# Fitting a helical minibinder to a DUF1902 protein

A glutamate on one of the target's strands stood out in this site, with arginines from the starting binder gathered around it. The target was a DUF1902 domain-containing protein from Pseudomonadota, and the binder was an 89-residue minibinder. All structures and outcomes here were predicted from models of the complex, not measured.

Target sequence: MNPVIVVKAAFDAEAGVWIIESSDVHGLRIEAPTLEALVERIPVAIQDLLGTDLSDDALIDTPIEVIAHAGTRVRLSLAA

Starting binder: NALLRFFSGEDDWLGRFIFRLAEKAKNPNITLEEIRELIREFVRFVEENEGNLSREQRRLARRFYFWLVLRRRRRRRERLRRRAARAAQ

Backbone model:
């Protein structure tokens, strides 16, 4: 099967934060104000769901693939 | 703000549960394993009640989950500092 942990992130526009849409790791429920912050939190949160007492400070060795989509509006003005 | 509300313990059945776990996590003698057990307990509670969570409650749950994670990391850093200090003596 897949040796990598896949996490899908989505932007919750009403709350103004990025959240976990789905995850190979059951119970992963975090949010962050930016995608970059969410990506930093994901390994930390996963380690607590999967980890042992002895490895608390280390990131997990298993690759984590984060798939995210962000829409944005860009106003372009050339008259200025 | 959602963090302030869950520390007050006033809201609803989820807020009361969060308050109880937060008080345990604030115990100065709590171990790293005990905090991890609180995290797992919270995850299980949210999953068992997922169909009954409002949008606001889902957001509160996400914030509290990570609050526990950060609290455990802070405790771990404190433990490592104490070990480093003893090793340097």
């Amino acid at each position: 099967m897949n040796p990598v942990i896949v996490v899908k992130a989505a932007f919750d526009a009403e709350a103004g934060v990025w959240i976990i849409e789905s995850s190979d790791v059951h119970g992963l429920r975090i949010e962050a104000p930016t995608l970059e912050a969410l990506v930093e939190r994901i390994p930390v949160a996963i380690q607590d769901l999967l980890g042992t007492d002895l490895s608390d400070d280390a990131l997990i060795d298993t690759p984590i693939e984060v798939i995210a989509h962000a829409g944005t509006r860009v106003r372009l003005s050339l008259a200025a | 703000n959602a963090l302030l509300r869950f520390f007050s313990g006033e809201d609803d059945w989820l807020g009361r549960f969060i308050f109880r776990l937060a008080e345990k996590a604030k115990n100065p003698n709590i171990t790293l394993e005990e905090i991890r057990e609180l995290i797992r307990e919270f995850v299980r509670f949210v999953e068992e009640n997922e169909g009954n969570l409002s949008r606001e409650q889902r957001r509160l749950a996400r914030r509290f989950y990570f609050w526990l994670v950060l609290r455990r990391r802070r405790r771990r850093r404190e433990r490592l500092r104490r070990r480093a200090a003893r090793a340097a003596q």

That glutamate was E31. The binder's third and fourth helices covered its surroundings and a target helix bearing V44 and D48. Every edit was made in the binder, and each design was built from and compared with the incumbent, the best design so far.

## The target's strands and helix

The first design combined R to A at position 59 with R to K at position 62. Both arginines had formed salt bridges with target E31, while R59 also touched A15 and R62 lay across I19, R29 and I30. Predicted affinity decreased. No reliable pose emerged, but weaker charge pairing with E31 was a plausible cause.

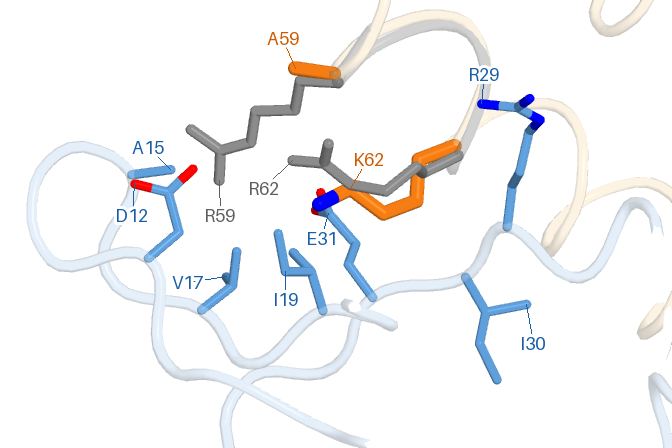
R to A at position 59 and R to K at position 62, overlaid on the earlier pose, with old side chains gray, new ones orange and target residues including A15, I19 and E31 blue. These views use one predicted model apiece and draw its polar contacts as dashes; a bond that most other predictions lack is treated as absent in the text.

Farther along the fourth helix, R to I at position 73 and R to Y at position 76 replaced residues touching target V44 and D57, respectively. This design ranked worse and could not be placed confidently. Removing positive charge near an acidic stretch of the target may have hurt.

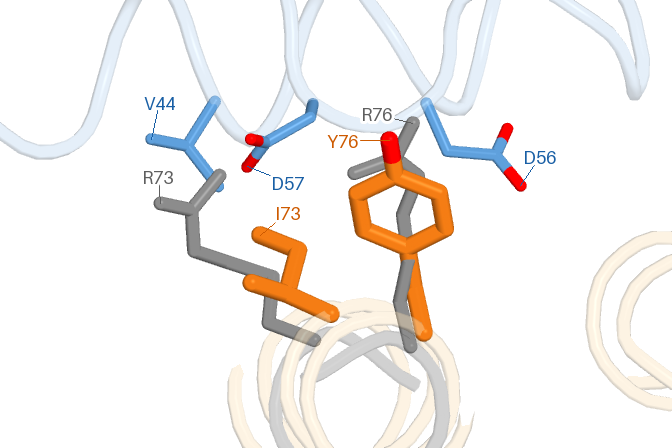
R to I at position 73 and R to Y at position 76, overlaid on the earlier pose near target V44, D56 and D57.

Next came E to D at position 47 and F to W at position 66. The glutamate had hydrogen-bonded to target H26, and the phenylalanine had rested against I30 and R41. The predicted effect was positive, and this became the incumbent. Binder D47 kept H26 and added a salt bridge to target R29, while W66 met R41 and V44. Either the added charge pair or the broader ring may have outweighed binder R63 losing E31 and V69 losing V44.

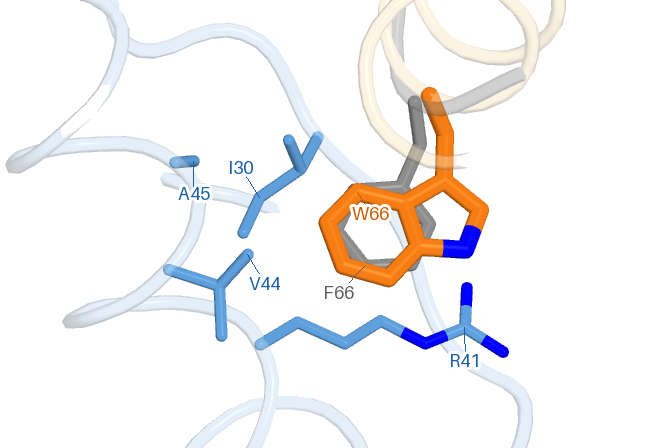
F to W at position 66, with target I30, R41, V44 and A45.

F to Q at position 19 and A to V at position 61 changed residues with no persistent target contact. The design ranked better, and both edits were kept. Binder Q19 remained off the interface and V61 only grazed target R29, so the contacts did not explain the gain.

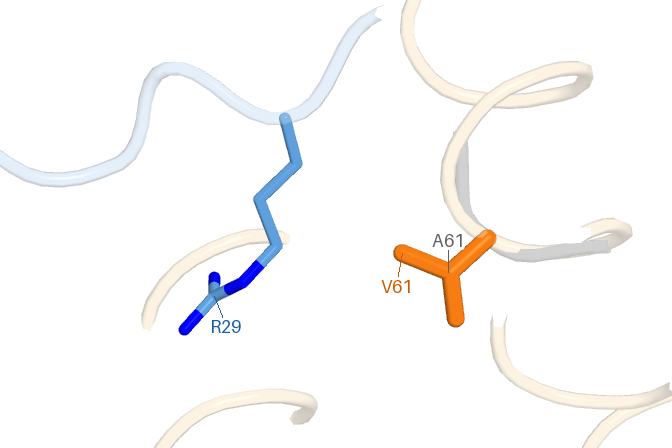
A to V at position 61, beside target R29.

I to M at position 39 was paired with D to Y at position 47. The isoleucine had touched target D48, and the aspartate had engaged H26 and R29. Predicted affinity decreased sharply, with no dependable pose. Tyrosine could not supply a charge to pair with R29, although the methionine may also have contributed.

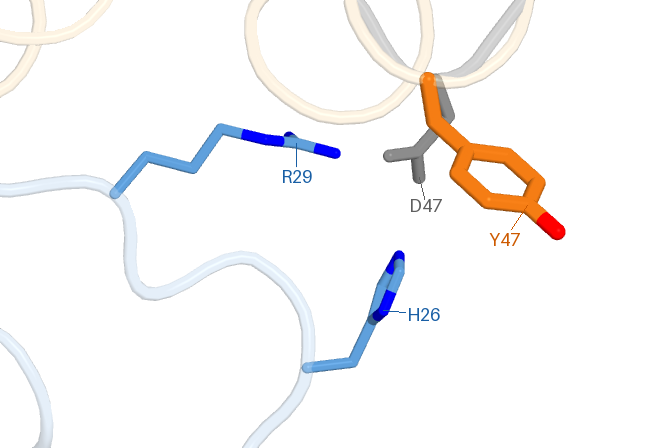
D to Y at position 47, overlaid on the earlier pose near target H26 and R29.

## The acidic patches

R to V at position 62 and R to K at position 72 altered the arginine spanning target I19 and R29 through E31, and another bridging D48 and D53. The pair was computed to be strongly unfavorable. The binding mode was uncertain, but valine probably lacked the reach and charge to engage E31, and lysine may have bridged the aspartates less well.

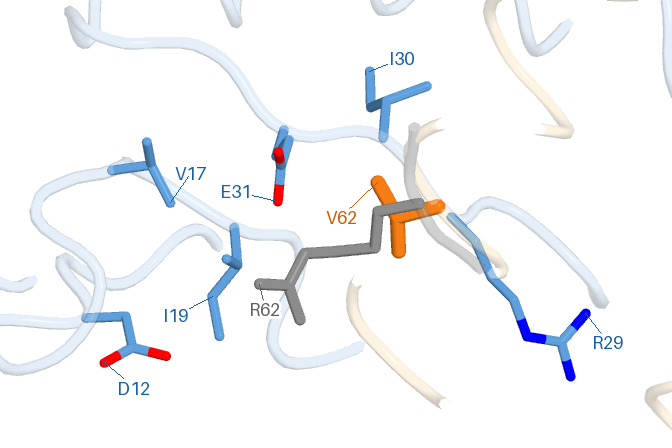
R to V at position 62, with target I19, R29, I30 and E31.

Another design joined L to M at position 53, a loop residue without lasting target contact, to R to H at position 59, which had paired with target E31. Predicted affinity increased, and both edits were carried forward. Binder M53 stayed unengaged, but H59 hydrogen-bonded to target D12 and E31 and touched A15, while binder R63 gained a salt bridge to E31. The compact histidine may have linked the acids while leaving room for R63.

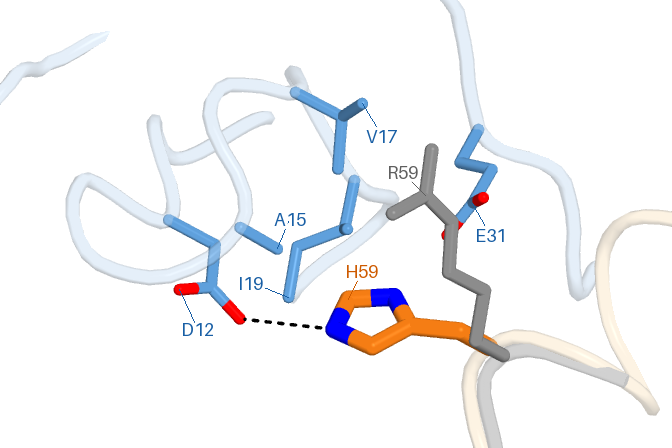
R to H at position 59, with target D12, A15 and E31.

R to S at position 55 came with E to R at position 78. Binder R55 had formed salt bridges with target D12 and E14, whereas E78 had no regular partner. The design ranked worse. Neither new residue held a target contact, which suggested that the lost salt bridges mattered.

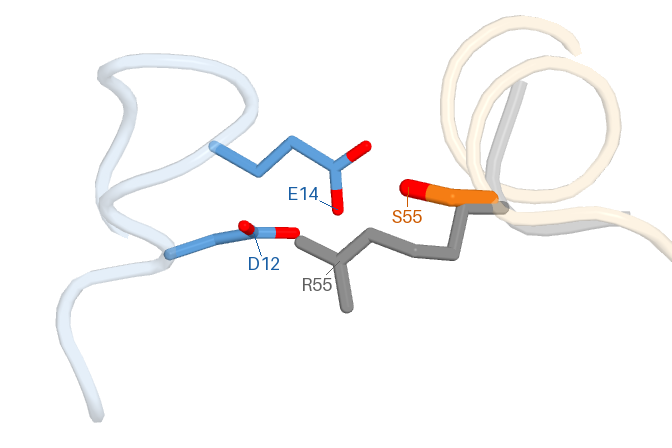
R to S at position 55, near target D12 and E14.

R to E at position 62 and R to N at position 63 replaced neighbors that both paired with target E31, the former also covering I19, R29 and I30. The predicted effect was strongly negative, and no trustworthy pose was found. Exchanging positive charges for a negative one beside E31 probably turned attraction into repulsion.

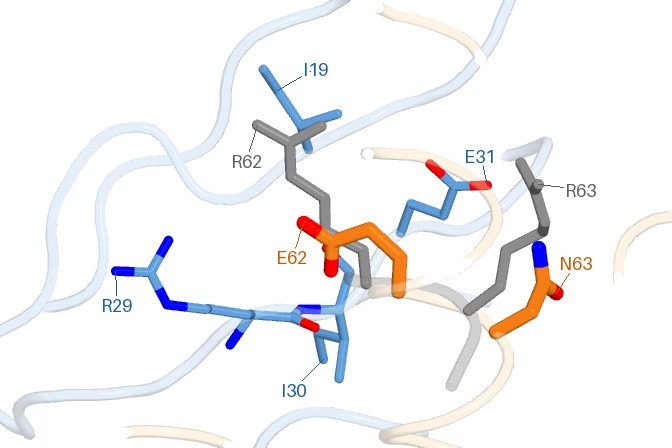
R to E at position 62 and R to N at position 63, with target I19, R29, I30 and E31.

## Around target R29 and the adjoining loop

V to N at position 61 accompanied R to L at position 62. The valine had brushed target R29, while the arginine had stretched over I19, R29 and I30 to E31. This design ranked far worse and had no well-defined placement. Leucine offered nonpolar surface but no charge for E31, a likely cost that could not be separated from the asparagine's effect.

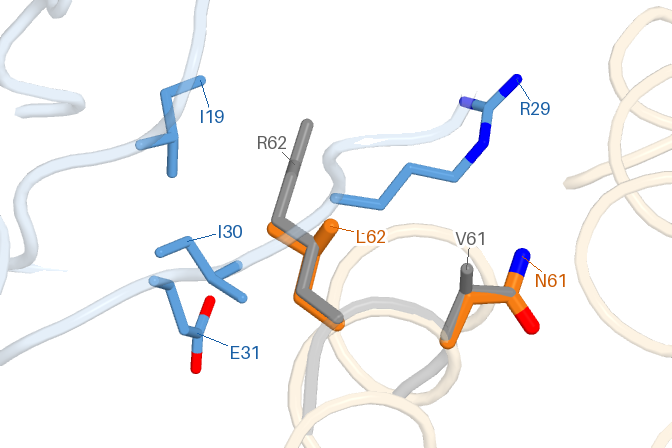
V to N at position 61 and R to L at position 62, with target I19, R29, I30 and E31.

V to Y at position 43 and R to H at position 55 changed a residue resting on target G27 and the one paired with D12 and E14. Predicted affinity decreased. Binder Y43 hydrogen-bonded to the G27 backbone and reached L49, while H55 hydrogen-bonded to D12 and touched E14 and A15. These additions perhaps failed to repay the loss of arginine's salt bridges, since histidine is usually neutral.

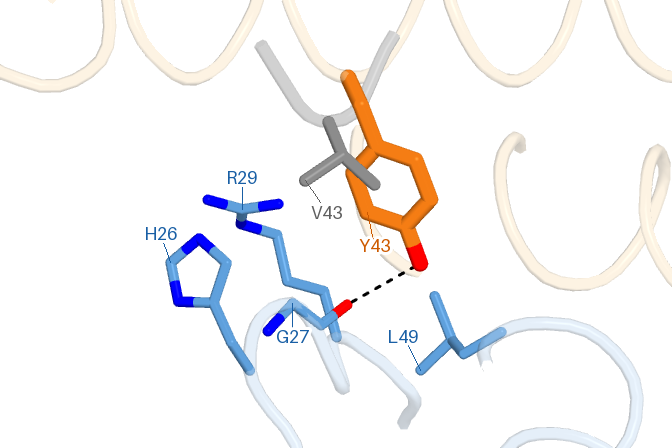
V to Y at position 43, with target H26, G27, R29 and L49.

D to Q at position 47 was tried with R to V at position 63. The aspartate had engaged target H26 and R29, and the arginine had paired with E31. The combination was computed to be highly unfavorable, and its pose was unresolved. Each edit removed a salt-bridging charge, so either could have been responsible.

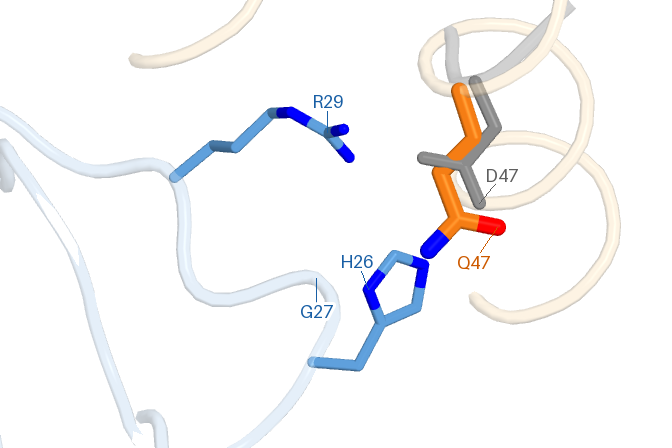
D to Q at position 47, overlaid on the earlier pose near target H26, G27 and R29.

V to I at position 43, L to A at position 60 and Y to T at position 65 came together. The valine had touched target G27, the leucine nothing consistently, and the tyrosine I30 and L49. The design ranked better and became the incumbent. Binder I43 retained G27, A60 stayed unengaged, and T65 hydrogen-bonded to the R29 backbone while nestling against R29 and I30. Binder V61 also settled against R29, and R76 paired with target D56. The smaller threonine may have allowed a closer fit, though no edit was tested alone.

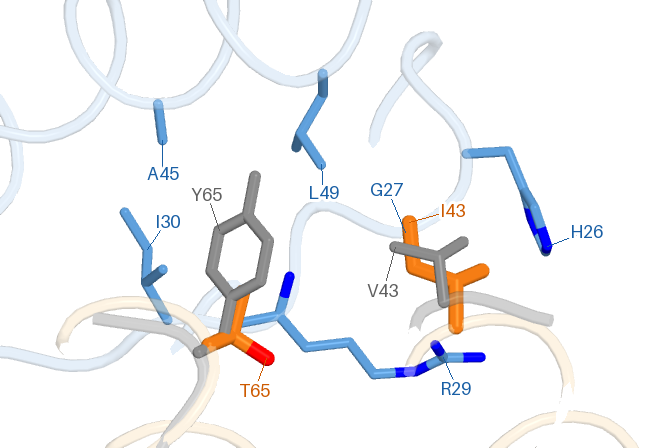
V to I at position 43 and Y to T at position 65, with target G27, R29, I30 and L49.

## The binder's periphery and fourth helix

R to E at position 5 and E to D at position 37 involved residues without stable target contacts. Predicted affinity was essentially unchanged, and the incumbent stayed. Neither replacement engaged the target, which probably explained the indifference, although binder R73 gained contact with target D48 and R36 lost contact with G51.

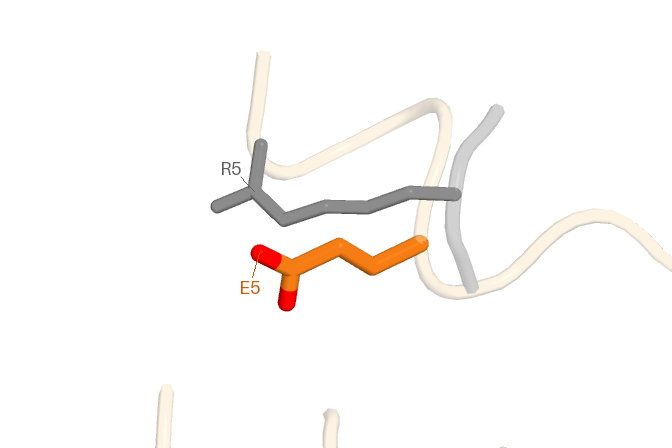
R to E at position 5, with no target residue close enough to draw.

D to Y at position 47 was combined with R to L at position 72 and R to K at position 73. Binder D47 had engaged target H26 and R29, R72 had bridged D48 and D53, and R73 had met V44, Q47 and D48. A large decrease in predicted affinity followed. The new contacts were uncertain, but lost charge pairing at positions 47 and 72 was a reasonable explanation.

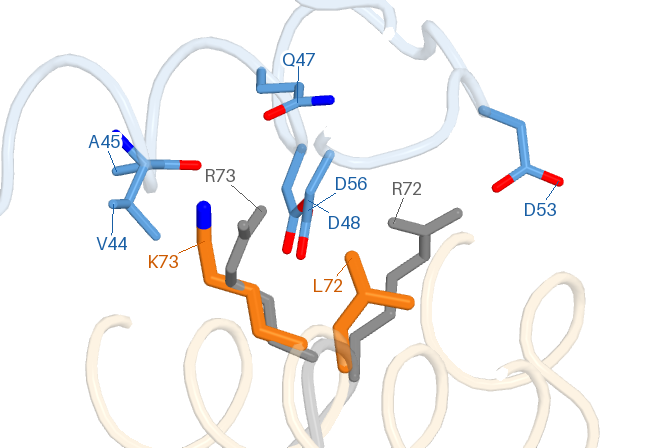
R to L at position 72 and R to K at position 73, overlaid on the earlier pose near target V44, Q47, D48 and D53.

R to W at position 62 and W to Y at position 66 changed the arginine over target I19 and R29 through E31, and the tryptophan against I30, R41, V44 and A45. The design ranked far worse. Both replacements touched the same target residues as before, but position 62 lost its salt bridge and binder H59 no longer packed against E31. Covering the surface apparently could not replace charge pairing, though the smaller ring at position 66 may also have hurt.

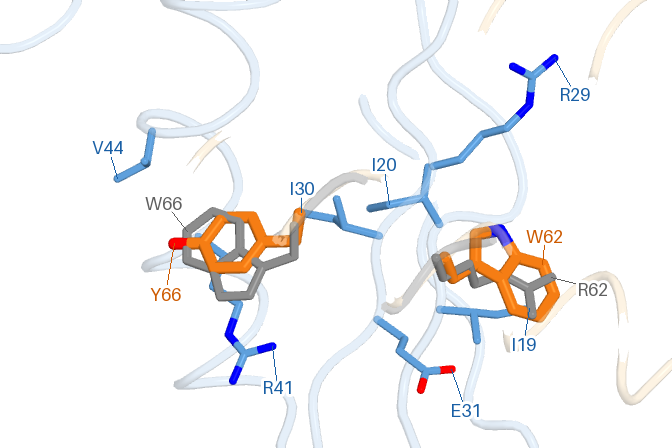
R to W at position 62 and W to Y at position 66, with target I19, I30, E31, R41 and V44.

W to E at position 66 and R to Y at position 72 replaced the ring against target I30, R41, V44 and A45 and the partner of D48 and D53. The predicted effect was large and negative, with no convincing pose. A carboxylate probably suited that largely nonpolar patch poorly, and tyrosine could not balance the aspartates.

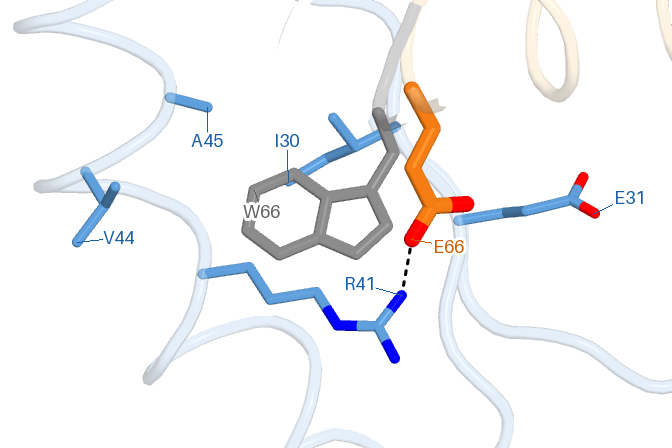
W to E at position 66, with target I30, E31, R41, V44 and A45.

## The whole interface

The best design overall was the one that introduced I43, A60 and T65, and it also carried Q19, D47, M53, H59, V61 and W66. It ranked far better than the start, with a confidently predicted interface.

Final binder: NALLRFFSGEDDWLGRFIQRLAEKAKNPNITLEEIRELIREFIRFVDENEGNMSREQRHAVRRFTWWLVLRRRRRRRERLRRRAARAAQ

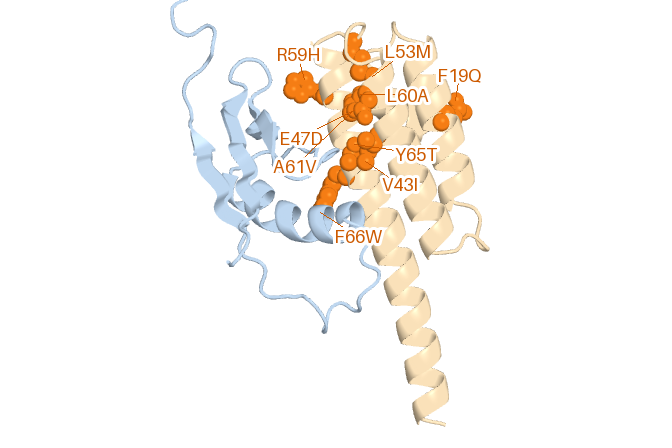
The final complex, with the target pale blue, the binder pale orange and side chains that differ from the start as orange spheres.

The predictions favored a fourth helix presenting arginines to the target's acids: binder R55 to D12 and E14, R62 and R63 to E31, R72 to D48 and D53, R73 to D48, and R76 to D56. Support was broadest for R62, since every design replacing it ranked worse, although each carried another edit. Target R29 called for the opposite charge, supplied by binder D47 and E50.

Among these charges, the preferred combination had a hydrogen-bonding histidine at position 59, a small threonine at 65 reaching the target backbone, a broad aromatic ring at 66, and modest nonpolar side chains at 43, 61 and 69. The predictions disfavored designs that removed the interface arginines, neutralized position 47 or put an acid at 62 or 66, and added packing did not rescue those that gave up salt bridges at 55 or retained packing those that did so at 62.